# Minibinder mutations against a bacterial restriction endonuclease

Target, a bacterial restriction endonuclease (possibly one domain of it): MLGSENRTVRKNGKEQVSLRTVREMHHEYVDAFRLKILNQLKCLNPYEFEKFCMNLLEVYGFIDLSVTQKSRDGGIDGFGKLKIGLAYMNVAFQCKRWNTGVVARKEIDAFRGAIQGEYEQGIFFTTSSFTKEAMNYSIKQGAVPVILIDGNMIVDFMIEKQFGIEHENLPIYINALDQILS

Starting minibinder: MEEVFAELEKMIDELAKSGKISKKMAARLKRMLEFLRKEFESGKPEDQARWVLLMIGQILSPAVKDMKSAKDKLERILSVLRSSLKDYLKKKSS

Computed backbone of the complex, before any changes:
Amino acid sequence: MLGSENRTVRKNGKEQVSLRTVREMHHEYVDAFRLKILNQLKCLNPYEFEKFCMNLLEVYGFIDLSVTQKSRDGGIDGFGKLKIGLAYMNVAFQCKRWNTGVVARKEIDAFRGAIQGEYEQGIFFTTSSFTKEAMNYSIKQGAVPVILIDGNMIVDFMIEKQFGIEHENLPIYINALDQILS
Amino acid sequence: MEEVFAELEKMIDELAKSGKISKKMAARLKRMLEFLRKEFESGKPEDQARWVLLMIGQILSPAVKDMKSAKDKLERILSVLRSSLKDYLKKKSS
Repeated sequence: MLGSENRTVRKNGKEQVSLRTVREMHHEYVDAFRLKILNQLKCLNPYEFEKFCMNLLEVYGFIDLSVTQKSRDGGIDGFGKLKIGLAYMNVAFQCKRWNTGVVARKEIDAFRGAIQGEYEQGIFFTTSSFTKEAMNYSIKQGAVPVILIDGNMIVDFMIEKQFGIEHENLPIYINALDQILS
Repeated sequence: MEEVFAELEKMIDELAKSGKISKKMAARLKRMLEFLRKEFESGKPEDQARWVLLMIGQILSPAVKDMKSAKDKLERILSVLRSSLKDYLKKKSS
């Protein structure tokens, strides 16, 4: 197996592409692609981002989804249900399309306060990221748990479900002639 | 795979006994875990299983953050379950 990950080899005065180099180029392409997708999400206005998050949840099997017209009064951007076994879990979600900011615990605590007593689960979406403190304290004893979905996770979900993303498969051929000549 | 679910259930029980999670949260986690178990036994886990696994991970990871052995075990368990679910979800999306 190690032989299939050769370094780029120079031949006839030209650089040849090795399997390792192909994998590195693919990694770089995927990183740039993910960044491009994320930047496009950051260009959505707040309402468009809320609708995008709702549609993403629908793809993952959430039902009775709705985006609120006035999240300021209720502190939520939308709600719906997720079936777990024979029971339905009432969920609420909030969406922060942020270009450069990092979501802190304070934002999560405010959202949790708004959903306490009415919802069994919160979902907090951002195009940005969460502080380590926010991630470590997303669970508060006696409070509604809040799932934190950062920008990278959003792109992961889009790729996983081909939601706004298409793919093609390109085979990589590996020389295994020695395995049949022995 | 049954061993993985048993390990996770044991971890939930231990965390509840030590007060790292409440009894109410432990009961909720066990219901989520039983849902996942049934989804994997069916051989056709649905998209909800992906989110249930995410919820379990985000609840348990902070609870074990200062317990190296438990943290390593949780990461191993979640990695196995995520990989298995990813295979099913890819088949549905292709």

All structures and binding outcomes here were computed, and none was measured experimentally.

## Design 1: F35I

Phe35, in the binder's second helix, lay against the target's Ile84 and Gly85. With isoleucine there, predicted affinity was lower. Ile35 kept both partners, but the binder's Val52 lost touch with Ile84, so the flat ring may have seated this patch better than a branched chain. The starting design remained the reference.

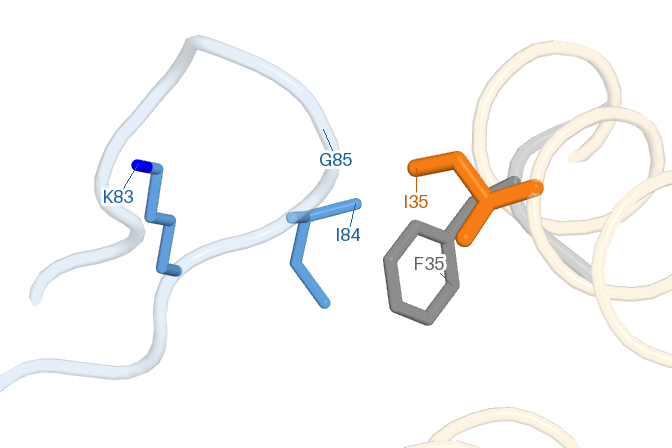
F35I beside target Lys83, Ile84 and Gly85, with the old side chain in gray, the new one in orange and the target in blue. Only one of the repeated predictions is pictured each time, with dashes for its possible hydrogen bonds; only those that persist from model to model count as bonds in the text.

## Design 2: D47A/Q58N/I59L/K65Q

In the binder's third helix, Asp47 touched target Tyr60 and formed a salt bridge with Lys161, Gln58 touched Ile147 and hydrogen-bonded to the Leu148 backbone, and Ile59 met Ile139. The binder's loop residue Lys65 touched target Asn136.

Predicted affinity barely moved, and the reference stayed. The salt bridge, hydrogen bond and Asn136 contact disappeared, while Asn58 reached Ile139 and Leu59 shifted to Pro145. Either those polar contacts mattered little or the new packing compensated.

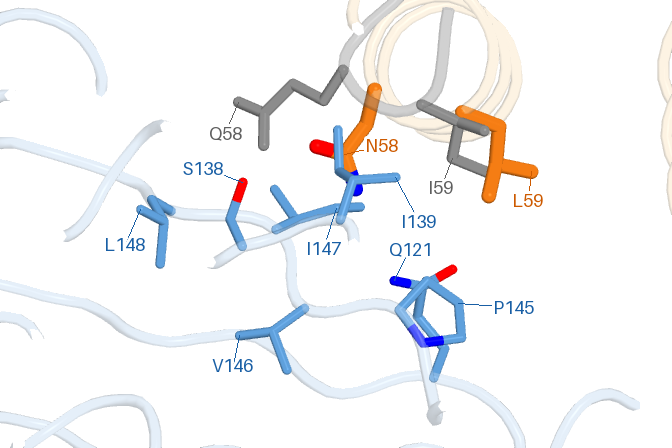
Q58N and I59L near target Ile139, Pro145, Ile147 and Leu148.

## Design 3: W51M

Trp51, in the binder's third helix, sat in a hydrophobic pocket lined by target Leu57, Tyr60, Phe62, Ile123, Phe125, Ile149 and Phe157. Methionine brought a predicted gain and became part of the reference.

Met51 touched only Tyr60, Phe62 and Phe157, and the binder's Arg50 lost Phe157. However, the binder's Gln48 gained a backbone-to-backbone hydrogen bond with Tyr60. A slimmer, flexible, still nonpolar side chain probably let the helix settle more comfortably, despite touching less of the pocket.

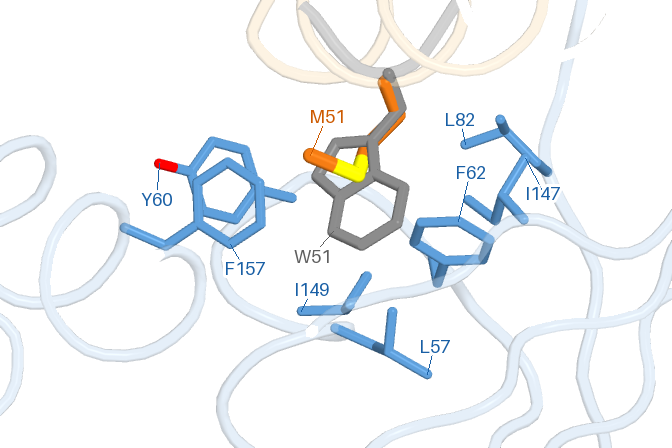
W51M among target Leu57, Tyr60, Phe62, Ile149 and Phe157.

## Design 4: S18Q/S22T/R28M/D47P

The binder's Ser18 had no stable partner, and Ser22 grazed target Gln141. Its Arg28 touched Pro145 and hydrogen-bonded to Gln121 and the Glu120 backbone, while Asp47 met Tyr60 and Lys161.

This design ranked about level with the reference and was not kept. Met28 traded the hydrogen bonds for packing on target Met89, Thr22 leaned on Gln141, and Pro47 retained only Tyr60. The binder's Met32 also reached target Ile84 and Met89, so added packing may have offset the lost polar interactions.

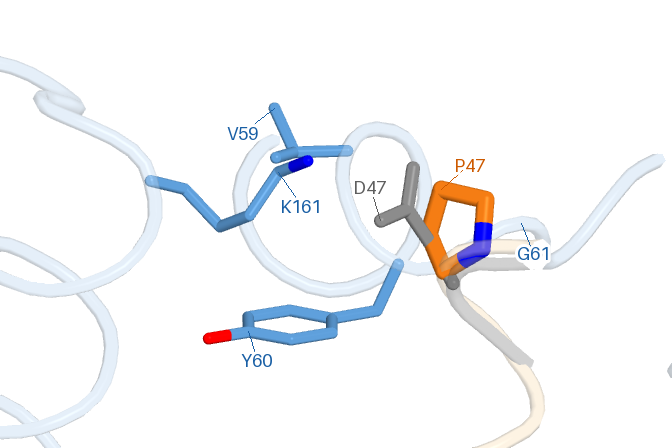
D47P beside target Val59, Tyr60, Gly61 and Lys161.

## Design 5: M51Q

The binder's Met51 rested against target Tyr60, Phe62 and Phe157. Glutamine made the design far less likely to bind, by the model, and no reliable complex emerged. The two side chains are similar in size, so the likely problem was burying a polar amide among aromatic rings. Methionine stayed.

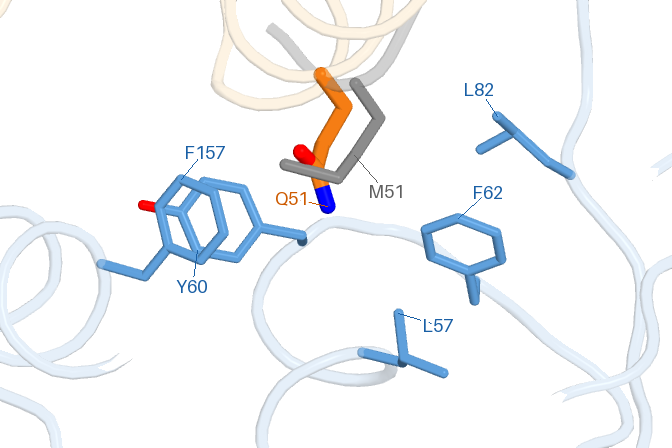
M51Q near target Tyr60, Phe62 and Phe157.

## Design 6: L54F

Leu54, about a helical turn from binder position 51, packed against target Ile147, Ile149 and Met153. Predicted affinity decreased sharply with phenylalanine, and the binder could not be placed with confidence. Since both residues are hydrophobic, the rigid ring was probably too bulky. Leucine was retained.

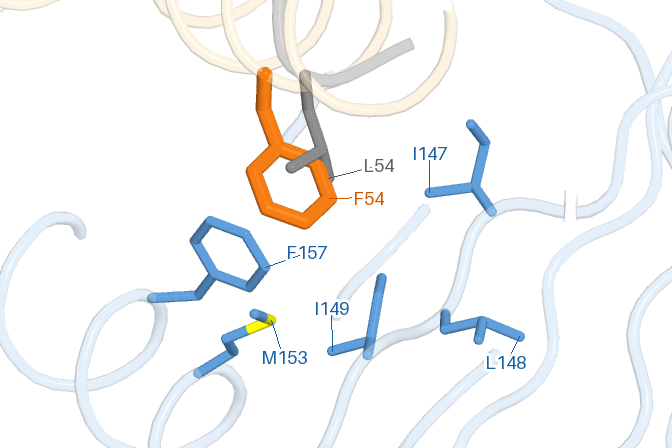
L54F near target Ile147, Ile149, Met153 and Phe157.

## Design 7: K20L/M25E/P62V/L89E

On the binder, Lys20 had no lasting target contact, Met25 touched target Pro145, and Pro62 skimmed the stretch from Met135 to Ser138. The binder's Leu89, in its fourth helix, lay against target Glu160.

Predicted affinity increased, and this became the reference. Val62 packed on Asn136 and Ile139, Glu89 formed a salt bridge with Lys161, and the binder's Met32 reached target Met89. Leu20 stayed clear of the target, and Glu25 only brushed Pro145. Firmer packing and the new charge pair are both plausible causes, but no mutation was tested alone.

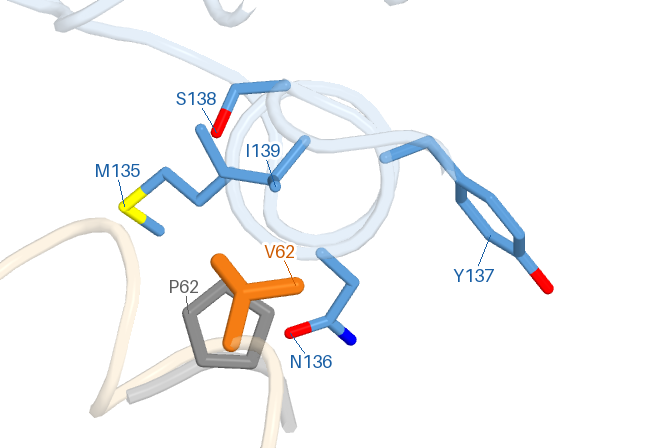
P62V beside the target stretch from Met135 to Ile139.

## Design 8: S61G

Ser61, in the binder's third helix, had no persistent contact with the target. Glycine left predicted affinity essentially unchanged and was not adopted. It made no contact either, suggesting that this position contributed little to the interface.

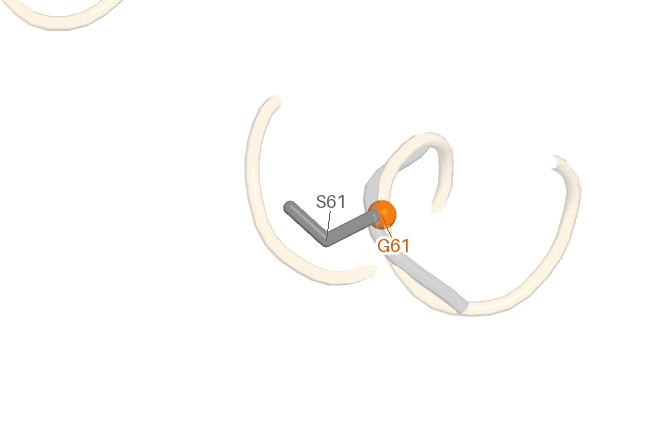
S61G, with no target residue close enough to be drawn.

## Design 9: M32H

Met32, in the binder's second helix, touched target Met89. The histidine version ranked about the same, so the reference held. His32 leaned on Ile84 instead, and the binder's Arg28 regained Pro145, in what looked like an even exchange.

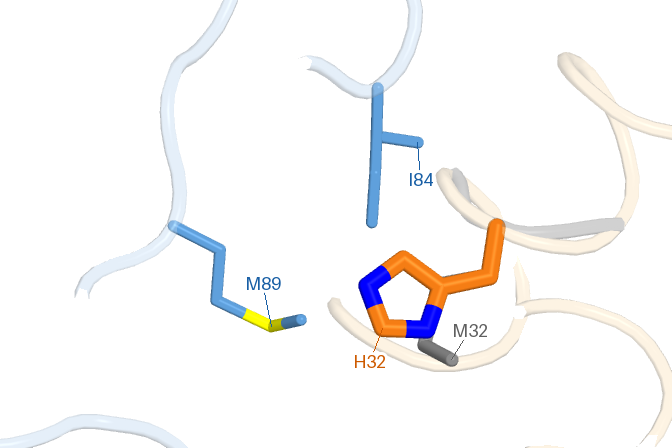
M32H near target Ile84 and Met89.

## Design 10: I21V/E25K/R28S/V62A

The binder's Ile21 and Glu25 grazed target Gln141 and Pro145, respectively. Its Arg28 hydrogen-bonded to Gln121, and Val62 packed on Asn136 and Ile139.

The result was a predicted loss, and the set was dropped. Val21 lost contact, Ser28 gave up the hydrogen bond, and Ala62 kept only Ile139, although Lys25 bonded to the target's Ala143 backbone. Shortening several side chains probably thinned the interface. Losing Arg28 need not be the cause, since design 4 tolerated methionine there.

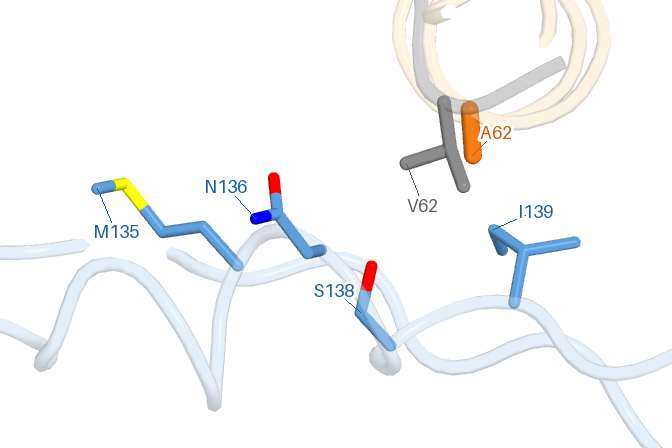
V62A near target Asn136 and Ile139.

## Design 11: R28I/L54M/M55Q/K65D

The binder's Arg28 bonded to target Gln121, and Lys65 touched Asn136. Its Leu54 sat against Ile147, Ile149, Met153 and Phe157, while Met55 covered target Met89, Gln121 and Ile147.

Predicted affinity was much lower, leaving the reference in place. Met54 kept leucine's partners, Gln55 hydrogen-bonded to Gln121 but lost Met89, and Asp65 paired with target Lys132. Ile28 made no stable contact, and the binder's packing on Ile84 and Gly85 thinned. The new polar interactions apparently could not replace nonpolar packing, though no single mutation can be blamed.

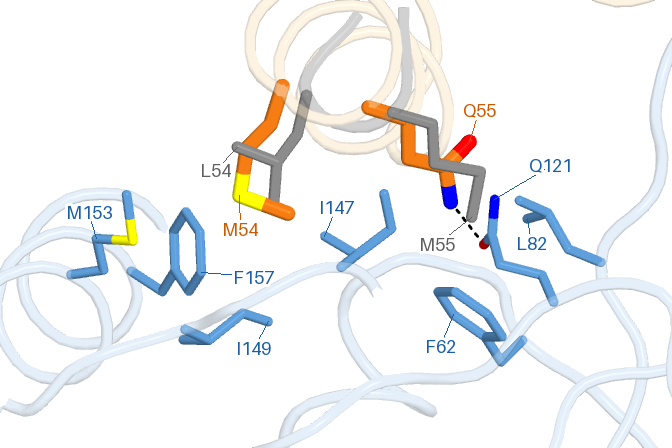
L54M and M55Q near target Gln121, Ile147, Ile149, Met153 and Phe157.

## Design 12: D47L/R50Q/M51L/V62M

The binder's Asp47 and Arg50 both touched target Tyr60 and formed salt bridges with Lys161 and Glu160, respectively. Its Met51 occupied the aromatic pocket, and Val62 met Asn136 and Ile139.

This design ranked far worse, gave no dependable binding pose and was discarded. Removing both salt bridges may have hurt, or branched leucine may have fitted the pocket poorly, but these effects could not be separated.

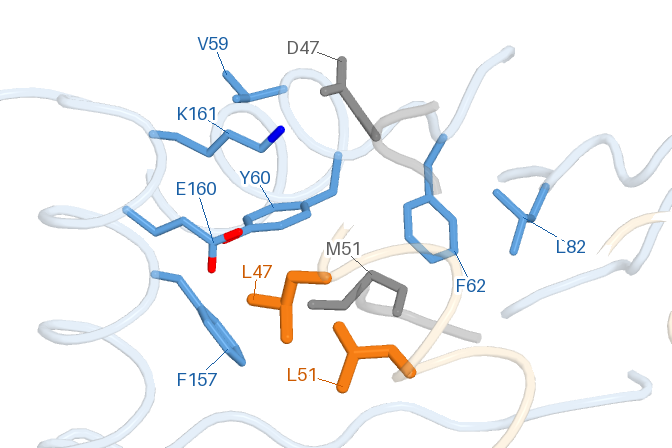
M51L and D47L near target Tyr60, Phe62, Phe157 and Lys161.

## Design 13: L54F

This mutation was revisited on the design 7 reference, where the binder's Leu54 touched target Phe157 as well as Ile147, Ile149 and Met153. A large predicted loss followed, again without a trustworthy complex. The repeat supported a size limit at this position, and leucine stayed.

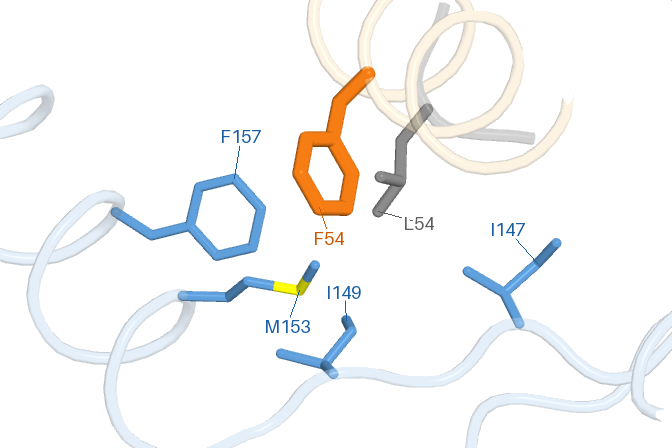
L54F among target Ile147, Ile149, Met153 and Phe157.

## Design 14: D47P

The binder's Asp47, touching target Tyr60 and salt-bridged to Lys161, was now changed alone. The design was about as likely to bind, by the model, and was not carried forward. Pro47 kept Tyr60 but lost Lys161, and the binder's Ser22 left Gln141. The salt bridge therefore seemed dispensable, and proline is often tolerated near the start of a helix.

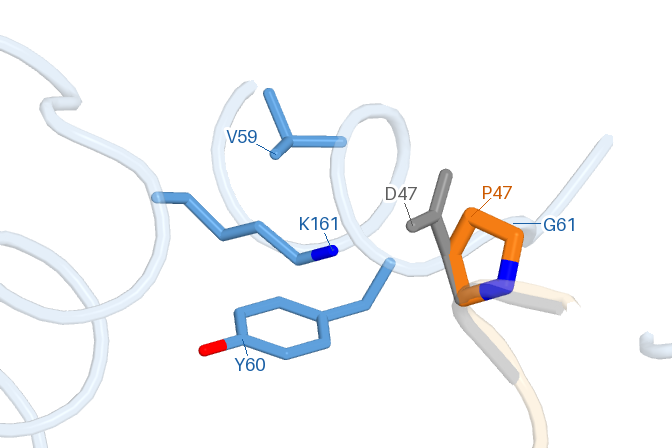
D47P next to target Tyr60 and Lys161.

## Design 15: K86R

Lys86, in the binder's fourth helix, had no regular partner on the target. Arginine produced no clear predicted gain or loss, and the reference stood. It preserved the charge and likewise found no partner, which probably explains the indifference.

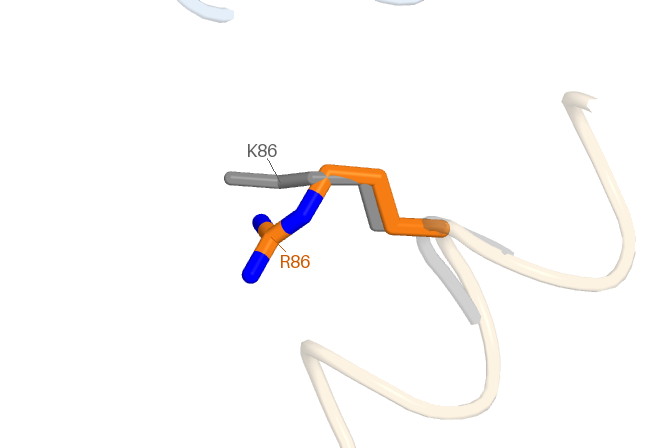
K86R, with no target residue near enough to show.

## Design 16: I21V/E25D/Q48I/E89D

The binder's Ile21 and Glu25 only brushed the target, while its Glu89 paired with Lys161. Its Gln48 touched target Leu82 and hydrogen-bonded to the backbones of Tyr60 and Lys83.

Predicted affinity fell steeply, no convincing pose remained, and the mutations were dropped. Isoleucine cannot form side-chain hydrogen bonds, and the shorter Asp89 may have reached Lys161 less easily. Either could have contributed.

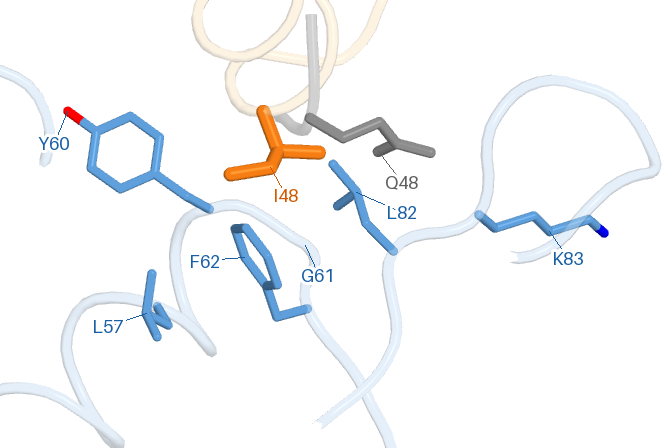
Q48I near target Tyr60, Leu82 and Lys83, with the variant laid onto the earlier design's pose.

## Design 17: E25Q/R50I/L54Y/K92R

On the binder, Glu25 grazed target Pro145, Arg50 met Tyr60 and Glu160, and Leu54 filled the site beside Ile147 and Met153. Its Lys92 sat near the like-charged target Lys161.

The design was much less likely to bind, by the model, and the reference stayed. Its placement was too uncertain to assign contacts. Tyr54 was the leading suspect, given the results with phenylalanine, although Ile50 also removed the charge that paired with Glu160.

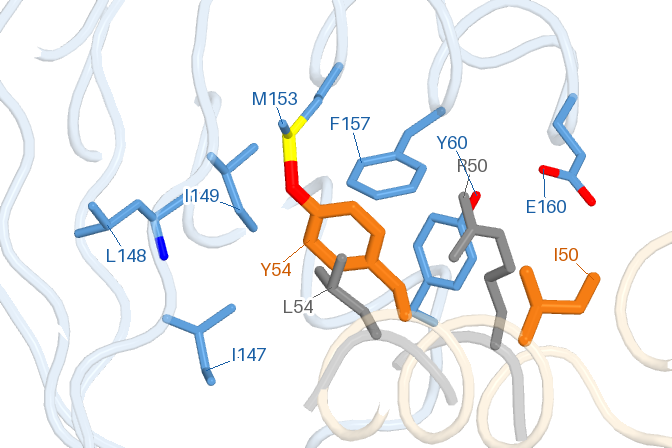
L54Y and R50I near target Tyr60, Ile147, Met153, Phe157 and Glu160.

## Design 18: D47W/R50K/V62Y/K92Y

The binder's Asp47 and Arg50 formed salt bridges with target Lys161 and Glu160, Val62 touched Asn136 and Ile139, and Lys92 lay near Lys161.

The combination ranked far worse and was not kept. Trp47 packed on Tyr60 and Lys161, Lys50 preserved its salt bridge, Tyr62 spread to Tyr137 and Lys140, and Tyr92 made no stable contact. Elsewhere, the binder's Phe35 lost Gly85, Val52 lost Ile84, and Glu89 approached the like-charged Glu160. The bulky rings may have shifted the binder, but the contacts did not clearly explain so large a drop.

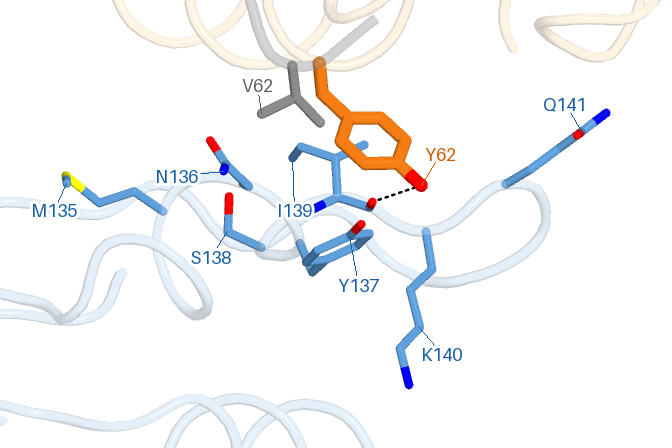
V62Y along the target stretch from Met135 to Gln141.

## The best design and what the target wants

Design 7, carrying K20L/M25E/W51M/P62V/L89E, was the best overall, with a confidently modelled interface and much higher predicted affinity than the start.

Final sequence: MEEVFAELEKMIDELAKSGLISKKEAARLKRMLEFLRKEFESGKPEDQARMVLLMIGQILSVAVKDMKSAKDKLERILSVLRSSLKDYEKKKSS

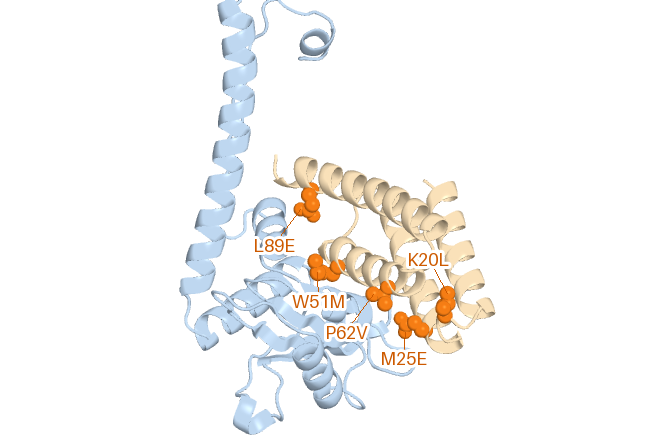
The final complex, with the target in pale blue, the binder in pale orange and side chains that differ from the start as orange spheres.

The predictions favored a binder whose third helix laid moderately sized nonpolar side chains against the target's hydrophobic face. The clearest preferences were methionine at binder position 51, against target Tyr60, Phe62 and Phe157, and leucine at 54, against Ile147, Ile149 and Met153. Phenylalanine at 35 also beat isoleucine beside target Ile84 and Gly85.

Evidence from combined mutations was weaker, but favored keeping the binder's Met55 over Ile147, Val62 against Asn136 and Ile139, and Gln48 bonded to the target backbone. It also favored a positive residue at 50 facing Glu160 and glutamate at 89 facing Lys161. Binder positions 32, 47, 61 and 86 tolerated the single substitutions tried.

The predictions argued against a polar amide or bulky tryptophan at 51, an aromatic ring at 54, and enlarging side chains merely to touch more of the target.